# The interface between a 63-residue minibinder and a bacterial dienelactone hydrolase domain-containing protein

Target, a dienelactone hydrolase domain-containing protein from Bacteria (possibly one domain of it): MPPGVTFHTSSTFDLRPFPRAELVYAGFSLGVLPAQKLAQARAGAQGARLFYSCVPVSEFGSAWPDGVPMQVHGMDADPIFAGEGDLDAARALVESTTTAELFLYPGDPHYFADSSLPSYDAAAAALLRHRTLAFLAIHPG

Starting minibinder, 63 residues: EERYLKLEIFAYRRDDDKELIEVALYLAQDENGNITIVDVEVDSDDDDDDDFVASIIDIFLKN

Structure prediction before any mutation:
Amino acid sequence: MPPGVTFHTSSTFDLRPFPRAELVYAGFSLGVLPAQKLAQARAGAQGARLFYSCVPVSEFGSAWPDGVPMQVHGMDADPIFAGEGDLDAARALVESTTTAELFLYPGDPHYFADSSLPSYDAAAAALLRHRTLAFLAIHPG
Amino acid sequence: EERYLKLEIFAYRRDDDKELIEVALYLAQDENGNITIVDVEVDSDDDDDDDFVASIIDIFLKN
């Protein structure tokens, strides 16, 4: 029997304490476009996580919002990430933004953290997961 | 006192990059820093992407 996950959906309370100030956007590949757009334009974003892609900040504003931490993760030899301008955009973002980080992984697959694909790189995915969980860690008040 | 986090996740199908899939993960962090998933909402036109969605959620699981 798989581990059971019990969900409380919209029929009861206790989903109400999701404060808007605790909102993180994430994007995978082309999904970085809406993630960056919302993180840059909507007030209250607490962070952003961009996987396999990054576009220039200028696509959605003049600068990355102050105090909003973010990370970009990609393979250093991925022809899409590294060869189509996304890595350049990520480097420019990190150079201009103290709360931004870029993590490069050795290899060339694009979807390296997707365990359902032959492109999966278990060591890189484990490190990416570790960094993701550390980023999301919230200290009680 | 518990804290709550909402992750709004955007992805396109790996074999159909014209369909945006949105996954919202609702996370609770207890006083010891433990994070649990308390709800998941998936917004796509079709549920035939179950493996893809599972791979997205797997990044946020402990263990």

## The binding site

The site on the target centred on an exposed strand running from E22 to F28. On one side lay a helix presenting L30, G31, P34, A35 and L38; on the other, a helix contributing R129, T132, L133 and L136. Loops around F18 and from Y111 to L117 completed the surface. The site was therefore largely nonpolar, with charges at E22, D114 and R129.

The starting binder laid its first strand alongside the target strand, so that backbone hydrogen bonds joined the two. Binder F10 sat among target G31, P34, A35 and L38, while binder R3 formed a salt bridge with target E22. The binder's single helix placed I56, I59 and F60 near target F28, A113 and T132. All structures and binding outcomes described here were computed; none was measured in the laboratory.

## The first strand and its flanks

The first candidate combined L7→I, in the first strand, with D58→E, in the helix. It was predicted to be a better binder than the starting design and became the current lead. I7 kept L7's contacts with target V24 and L136. D58 had formed a salt bridge with target R129, whereas E58 formed a hydrogen bond with target S115. Both replacements conserved side-chain character, which may be why the site accepted them, but their separate effects were not resolved.

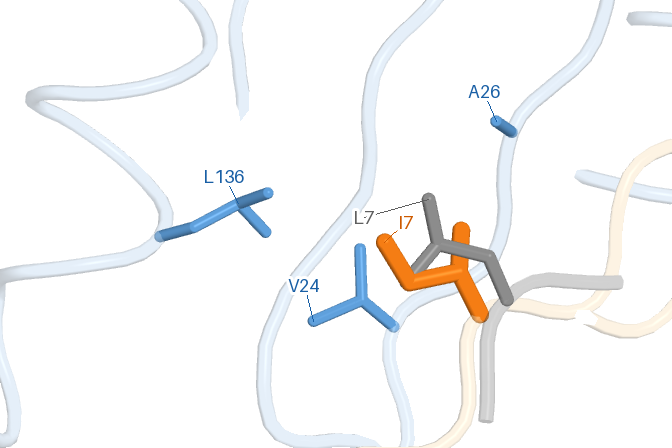
Close-up of L7→I with target V24, A26 and L136; the old side chain is gray, the new one orange and the target's residues blue. Each close-up shows one of several predicted models, with close polar atoms joined by dashes; only those that persist from model to model count as bonds in the text.

The next candidate carried Y4→P, near the start of the first strand, and Y26→D, in the second. The pair was thought to leave the binder less able to bind the target, and the lead was unchanged. Y4 had rested on target F18 and A21 and paired through its backbone with target E22; P4 kept none of this. Y26 had also touched F18, and D26 did not. Proline has no backbone N–H to offer a neighbouring strand, a likely contributor to the loss.

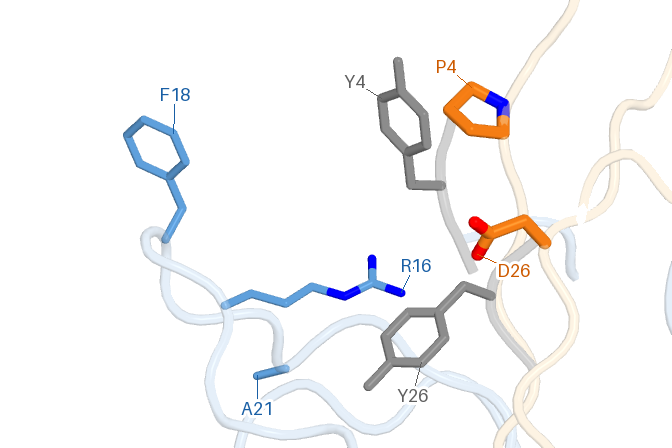
Close-up of Y4→P and Y26→D with target R16, F18 and A21.

Y12→P, at the end of the first strand, was then tried with R14→L, in the following loop. The predicted effect on binding, judged against the current lead, was an improvement, and both replacements were carried forward. Y12 had touched target L30 and G31 and made a backbone hydrogen bond to Y111; P12 lay against S29 instead. R14 had rested on Y111, while L14 met L117. A nonpolar side chain probably suited L117, although the gain cannot be assigned to either replacement.

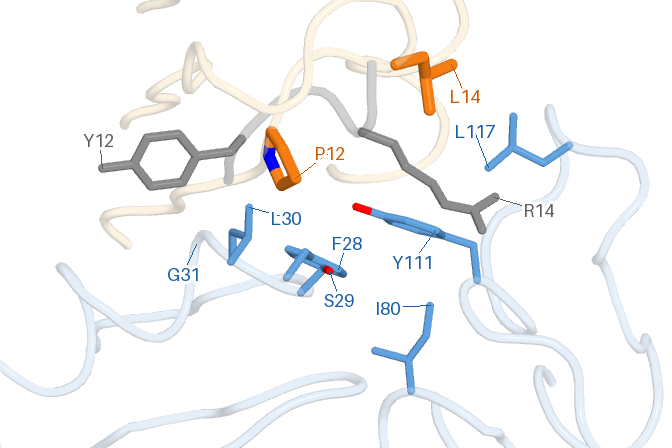
Close-up of Y12→P and R14→L with target F28, S29, L30, G31, I80, Y111 and L117.

## The third strand and the helix

The following candidate joined V40→P, in the third strand, to I56→V, in the helix. In the prediction this lowered binding by a wide margin, and the lead stood. V40 had no lasting target contact, and P40 only grazed target T6. I56 had rested on target F28, a contact the shorter V56 lost. Binder F52 also came away from target Y111 and D114. Proline commonly disturbs strands, so damage to the binder's own fold is possible, but the two replacements were not separated.

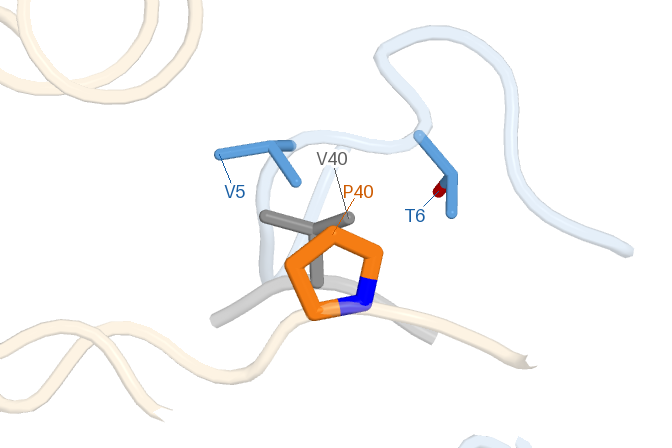
Close-up of V40→P with target V5 and T6.

P12→S, at the end of the first strand, was next paired with E58→Y, in the helix. This candidate was predicted to be a much worse binder than the current lead, which was retained. P12 had touched target S29, and E58 had bonded to target S115 through its side chain and to R129 through its backbone. The prediction did not settle on a reliable placement for the variant, so its new contacts could not be read. Tyrosine lacks glutamate's negative charge, which may have mattered here.

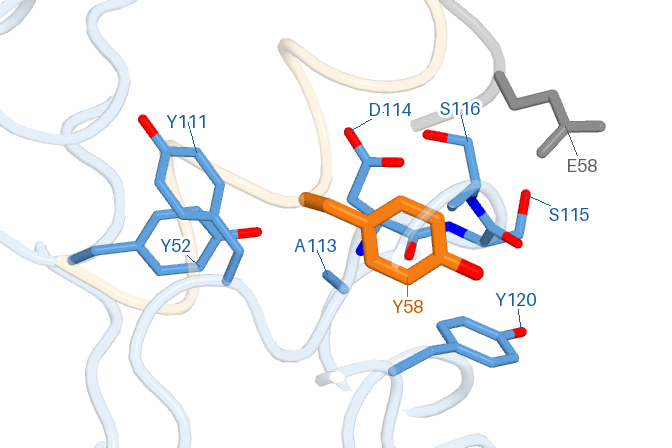
Close-up of E58→Y, the variant laid onto the earlier design's pose, with target Y52, Y111, A113, D114, S115, S116 and Y120.

E58→Y appeared again, this time beside F52→M, one helix residue replacing another on the same element. The pair was thought to leave the binder far less able to bind the target, so the lead remained. F52 had lain against target Y111 and D114, and E58 had kept its bonds to S115 and R129. Again no dependable placement emerged. M52 gave up an aromatic ring as well, so this candidate could not show which change did the harm.

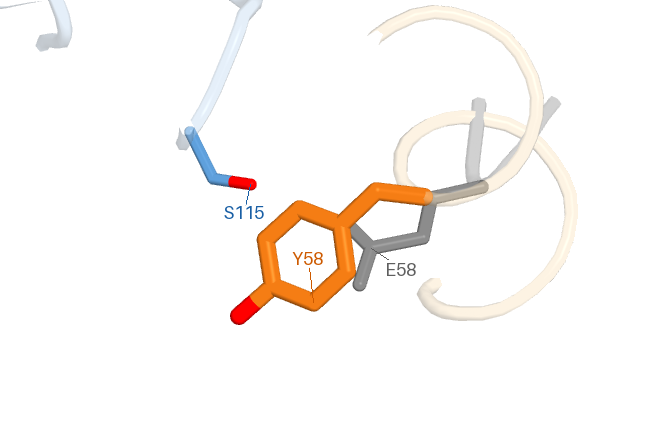
Close-up of E58→Y, the variant laid onto the earlier design's pose, with target S115.

## The middle of the first strand

K6→H and F10→Y changed two residues of the first strand together. Their predicted effect on binding, judged against the current lead, was neutral, and neither was adopted. H6 retained K6's backbone pairing with target E22 and V24 and its contact with L23. Y10 retained F10's pairing with A26 and F28 and its place among G31, P34, A35 and L38. The preserved contacts, including those of an aromatic ring at position 10, agree with the unchanged outcome.

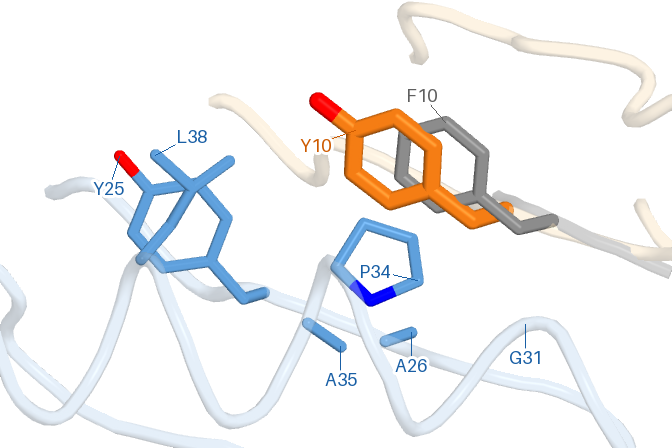
Close-up of F10→Y with target Y25, A26, G31, P34, A35 and L38.

K6→R was tested with K62→F, near the binder's C-terminus. Here binding was predicted to hold steady, and the lead was kept. R6 repeated every contact of K6. K62 had touched only target L133, whereas F62 reached T132, L133 and L136. Elsewhere, however, binder F60 lost its contacts with A26 and F28, and S55 lost a hydrogen bond to S116. The added nonpolar contact may have been offset by these losses.

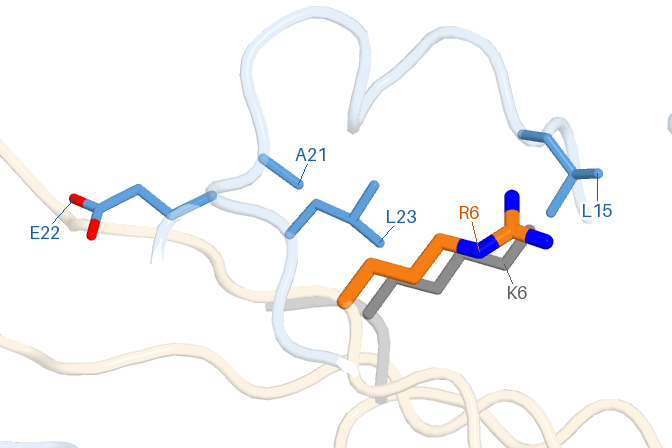
Close-up of K6→R with target L15, A21, E22 and L23.

## The helix and the strand centre

The next candidate placed L20→E, in the second strand, alongside I59→N, in the helix. It was predicted to bind much worse than the current lead and was set aside. L20 had rested on target P34; E20 made only slight contact with P34 and G31. I59 had touched F28, F51 and A113, while N59 kept A113 and formed a side-chain hydrogen bond to the backbone of D114. That bond apparently did not repay placing polar groups in nonpolar surroundings.

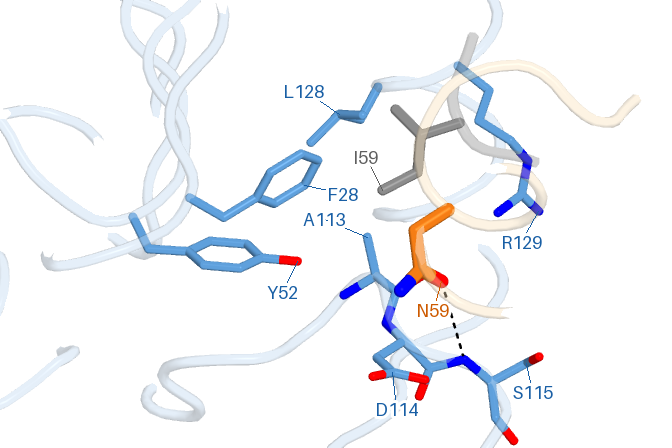
Close-up of I59→N with target F28, Y52, A113, D114, S115, L128 and R129.

Y4→F and F10→G altered the first strand at two points. The variant was expected to be a worse binder than the current lead, which therefore stood. F4 preserved Y4's contacts with target F18 and A21 and its pairing with E22. G10 kept the backbone pairing with A26 and F28 but lost all side-chain contact with G31, P34, A35 and L38. The missing ring at position 10 is the likelier cause, though F4 was not tested alone.

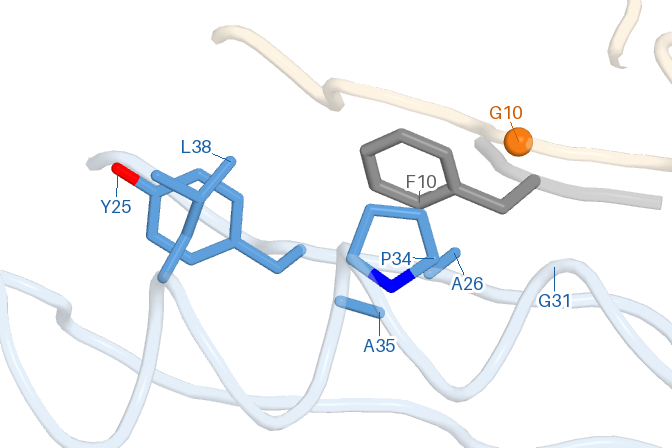
Close-up of F10→G with target Y25, A26, G31, P34, A35 and L38.

F10→Y then returned in the company of G33→H, in the third strand. The model left this binder just as able to bind the target, and the lead did not change. Y10 again occupied the place of F10, with the same backbone pairing and the same four neighbours. G33 had no lasting contact, and H33 merely brushed target A137. The new histidine was thus too peripheral to show a clear effect in the contacts.

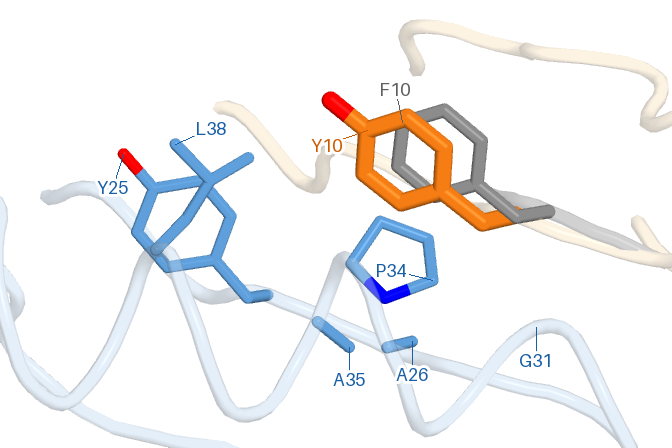
Close-up of F10→Y with target Y25, A26, G31, P34, A35 and L38.

## The first strand from end to end

E8→D, in the first strand, was combined with Q29→H, in the second. The predicted effect on binding was a reduction, and the lead was retained. E8 had touched target L23 and Y25 and formed a salt bridge with R42. D8 kept Y25 and the backbone pairing with V24 and A26, but not L23 or R42. H29 gained a side-chain hydrogen bond to the backbone of L136, where Q29 had no steady contact. Aspartate's shorter side chain may explain the lost contacts at position 8.

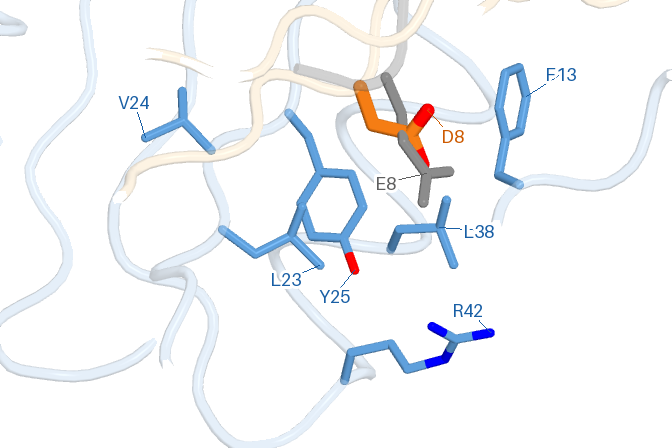
Close-up of E8→D with target F13, L23, V24, Y25, L38 and R42.

I9→L and F10→L replaced neighbouring residues of the first strand. The pair was predicted to lower binding severely, leaving the lead in place. I9 had rested on target F28, and F10 had filled the space among G31, P34, A35 and L38. No trustworthy placement was obtained for the variant, so the contacts do not explain the result. Leucine is nonpolar too, which suggests that greasiness alone was not sufficient at these positions.

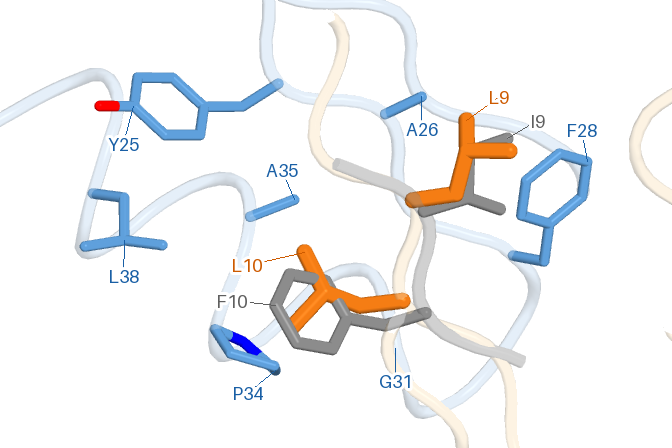
Close-up of I9→L and F10→L with target Y25, A26, F28, G31, P34, A35 and L38.

E41→Y, in the third strand, accompanied F52→Y, in the helix. This candidate was modelled as equal to the current lead, and neither replacement was carried forward. E41 had made only a marginal contact with target T6, whereas Y41 lay against H8 and F13. Y52 kept F52's contact with D114 but lost Y111, and S55 lost its hydrogen bonds to D114 and S116. The new aromatic contacts may have balanced those losses.

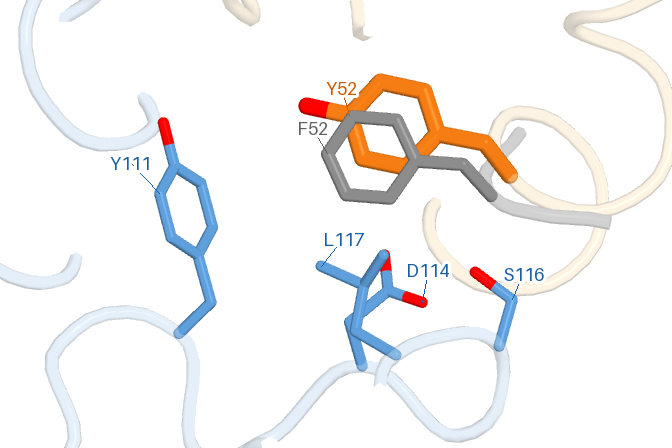
Close-up of F52→Y with target Y111, D114, S116 and L117.

R3→F, at the start of the first strand, was introduced with F60→R, in the helix. The variant was thought to be far less able to bind the target, and the lead stayed as it was. R3 had held a salt bridge with target E22 and a side-chain hydrogen bond to the backbone of L136; F3 just reached P140. F60 had lain among A26, F28, F51 and T132, and R60 kept none of them. Each replacement mismatched its surroundings in polarity, a plausible reason for the loss.

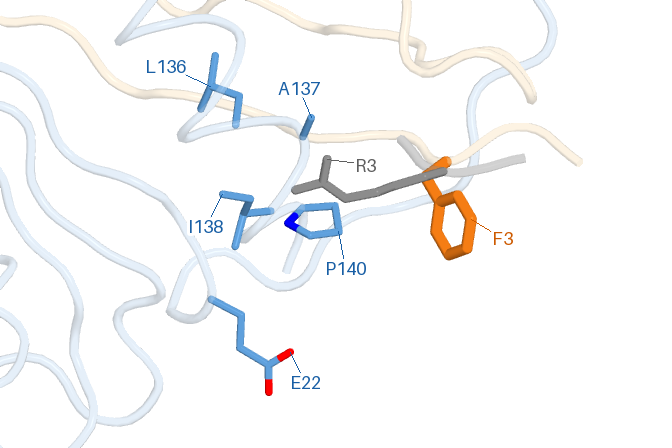
Close-up of R3→F with target E22, L136, A137, I138 and P140.

E8→L, in the first strand, was joined by D43→S, in a loop. The candidate was predicted to be a better binder than the current lead and replaced it. E8 had touched L23 and Y25 and bridged to R42. L8 gave up L23 and R42, but kept Y25 and the backbone pairing and added F13 and D14. S43 also touched F13, where D43 had no steady contact. Nonpolar leucine probably suited F13 well, though the share due to S43 is unknown.

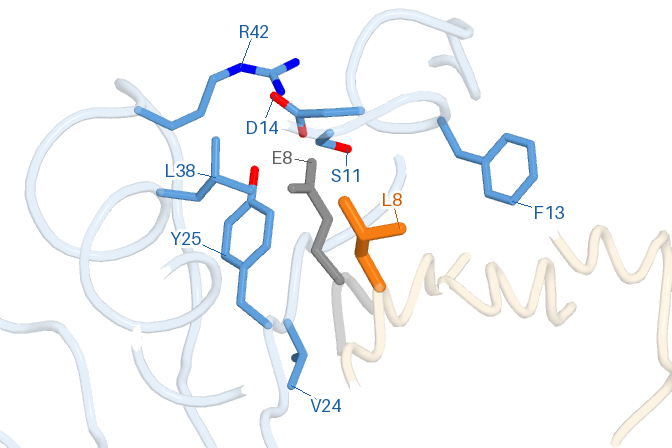
Close-up of E8→L with target S11, F13, D14, V24, Y25, L38 and R42.

## The final design

That last candidate was the overall best, carrying L7→I, D58→E, Y12→P, R14→L, E8→L and D43→S. It was predicted to bind far better than the starting design.

Final minibinder: EERYLKILIFAPRLDDDKELIEVALYLAQDENGNITIVDVEVSSDDDDDDDFVASIIEIFLKN

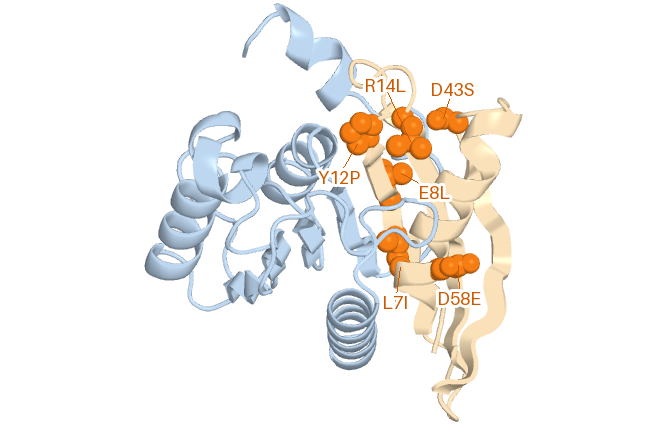
The whole final complex, with the target pale blue, the binder pale orange and the side chains that differ from the start shown as orange spheres.

## What the target asks of a binder

The predictions favor a first strand that pairs with the target's E22–F28 strand. Within it, position 10 calls for an aromatic side chain among G31, P34, A35 and L38: phenylalanine and tyrosine performed alike, while glycine and leucine appeared only in weaker candidates, each with a partner change. Position 6 tolerated lysine, histidine and arginine. At position 8, leucine against F13 and Y25 looked preferable to an acid, subject to the contribution of S43. Arginine at position 3 matches the charge of target E22.

On the helix, nonpolar side chains at 56, 59 and 60 suit the surroundings of F28, and an aromatic at 52 suits Y111 and D114. An acid is favored at 58, near S115 and R129; tyrosine there featured in two much weaker candidates with different partners. Leucine at 14 and 20 offers nonpolar contact to L117 and P34.

The predictions advise against polar or charged groups facing F28, and against proline within the paired strands, although proline was accepted at position 12, where the first strand ends. Because every candidate changed two residues, these preferences remain inferences about positions, not isolated effects.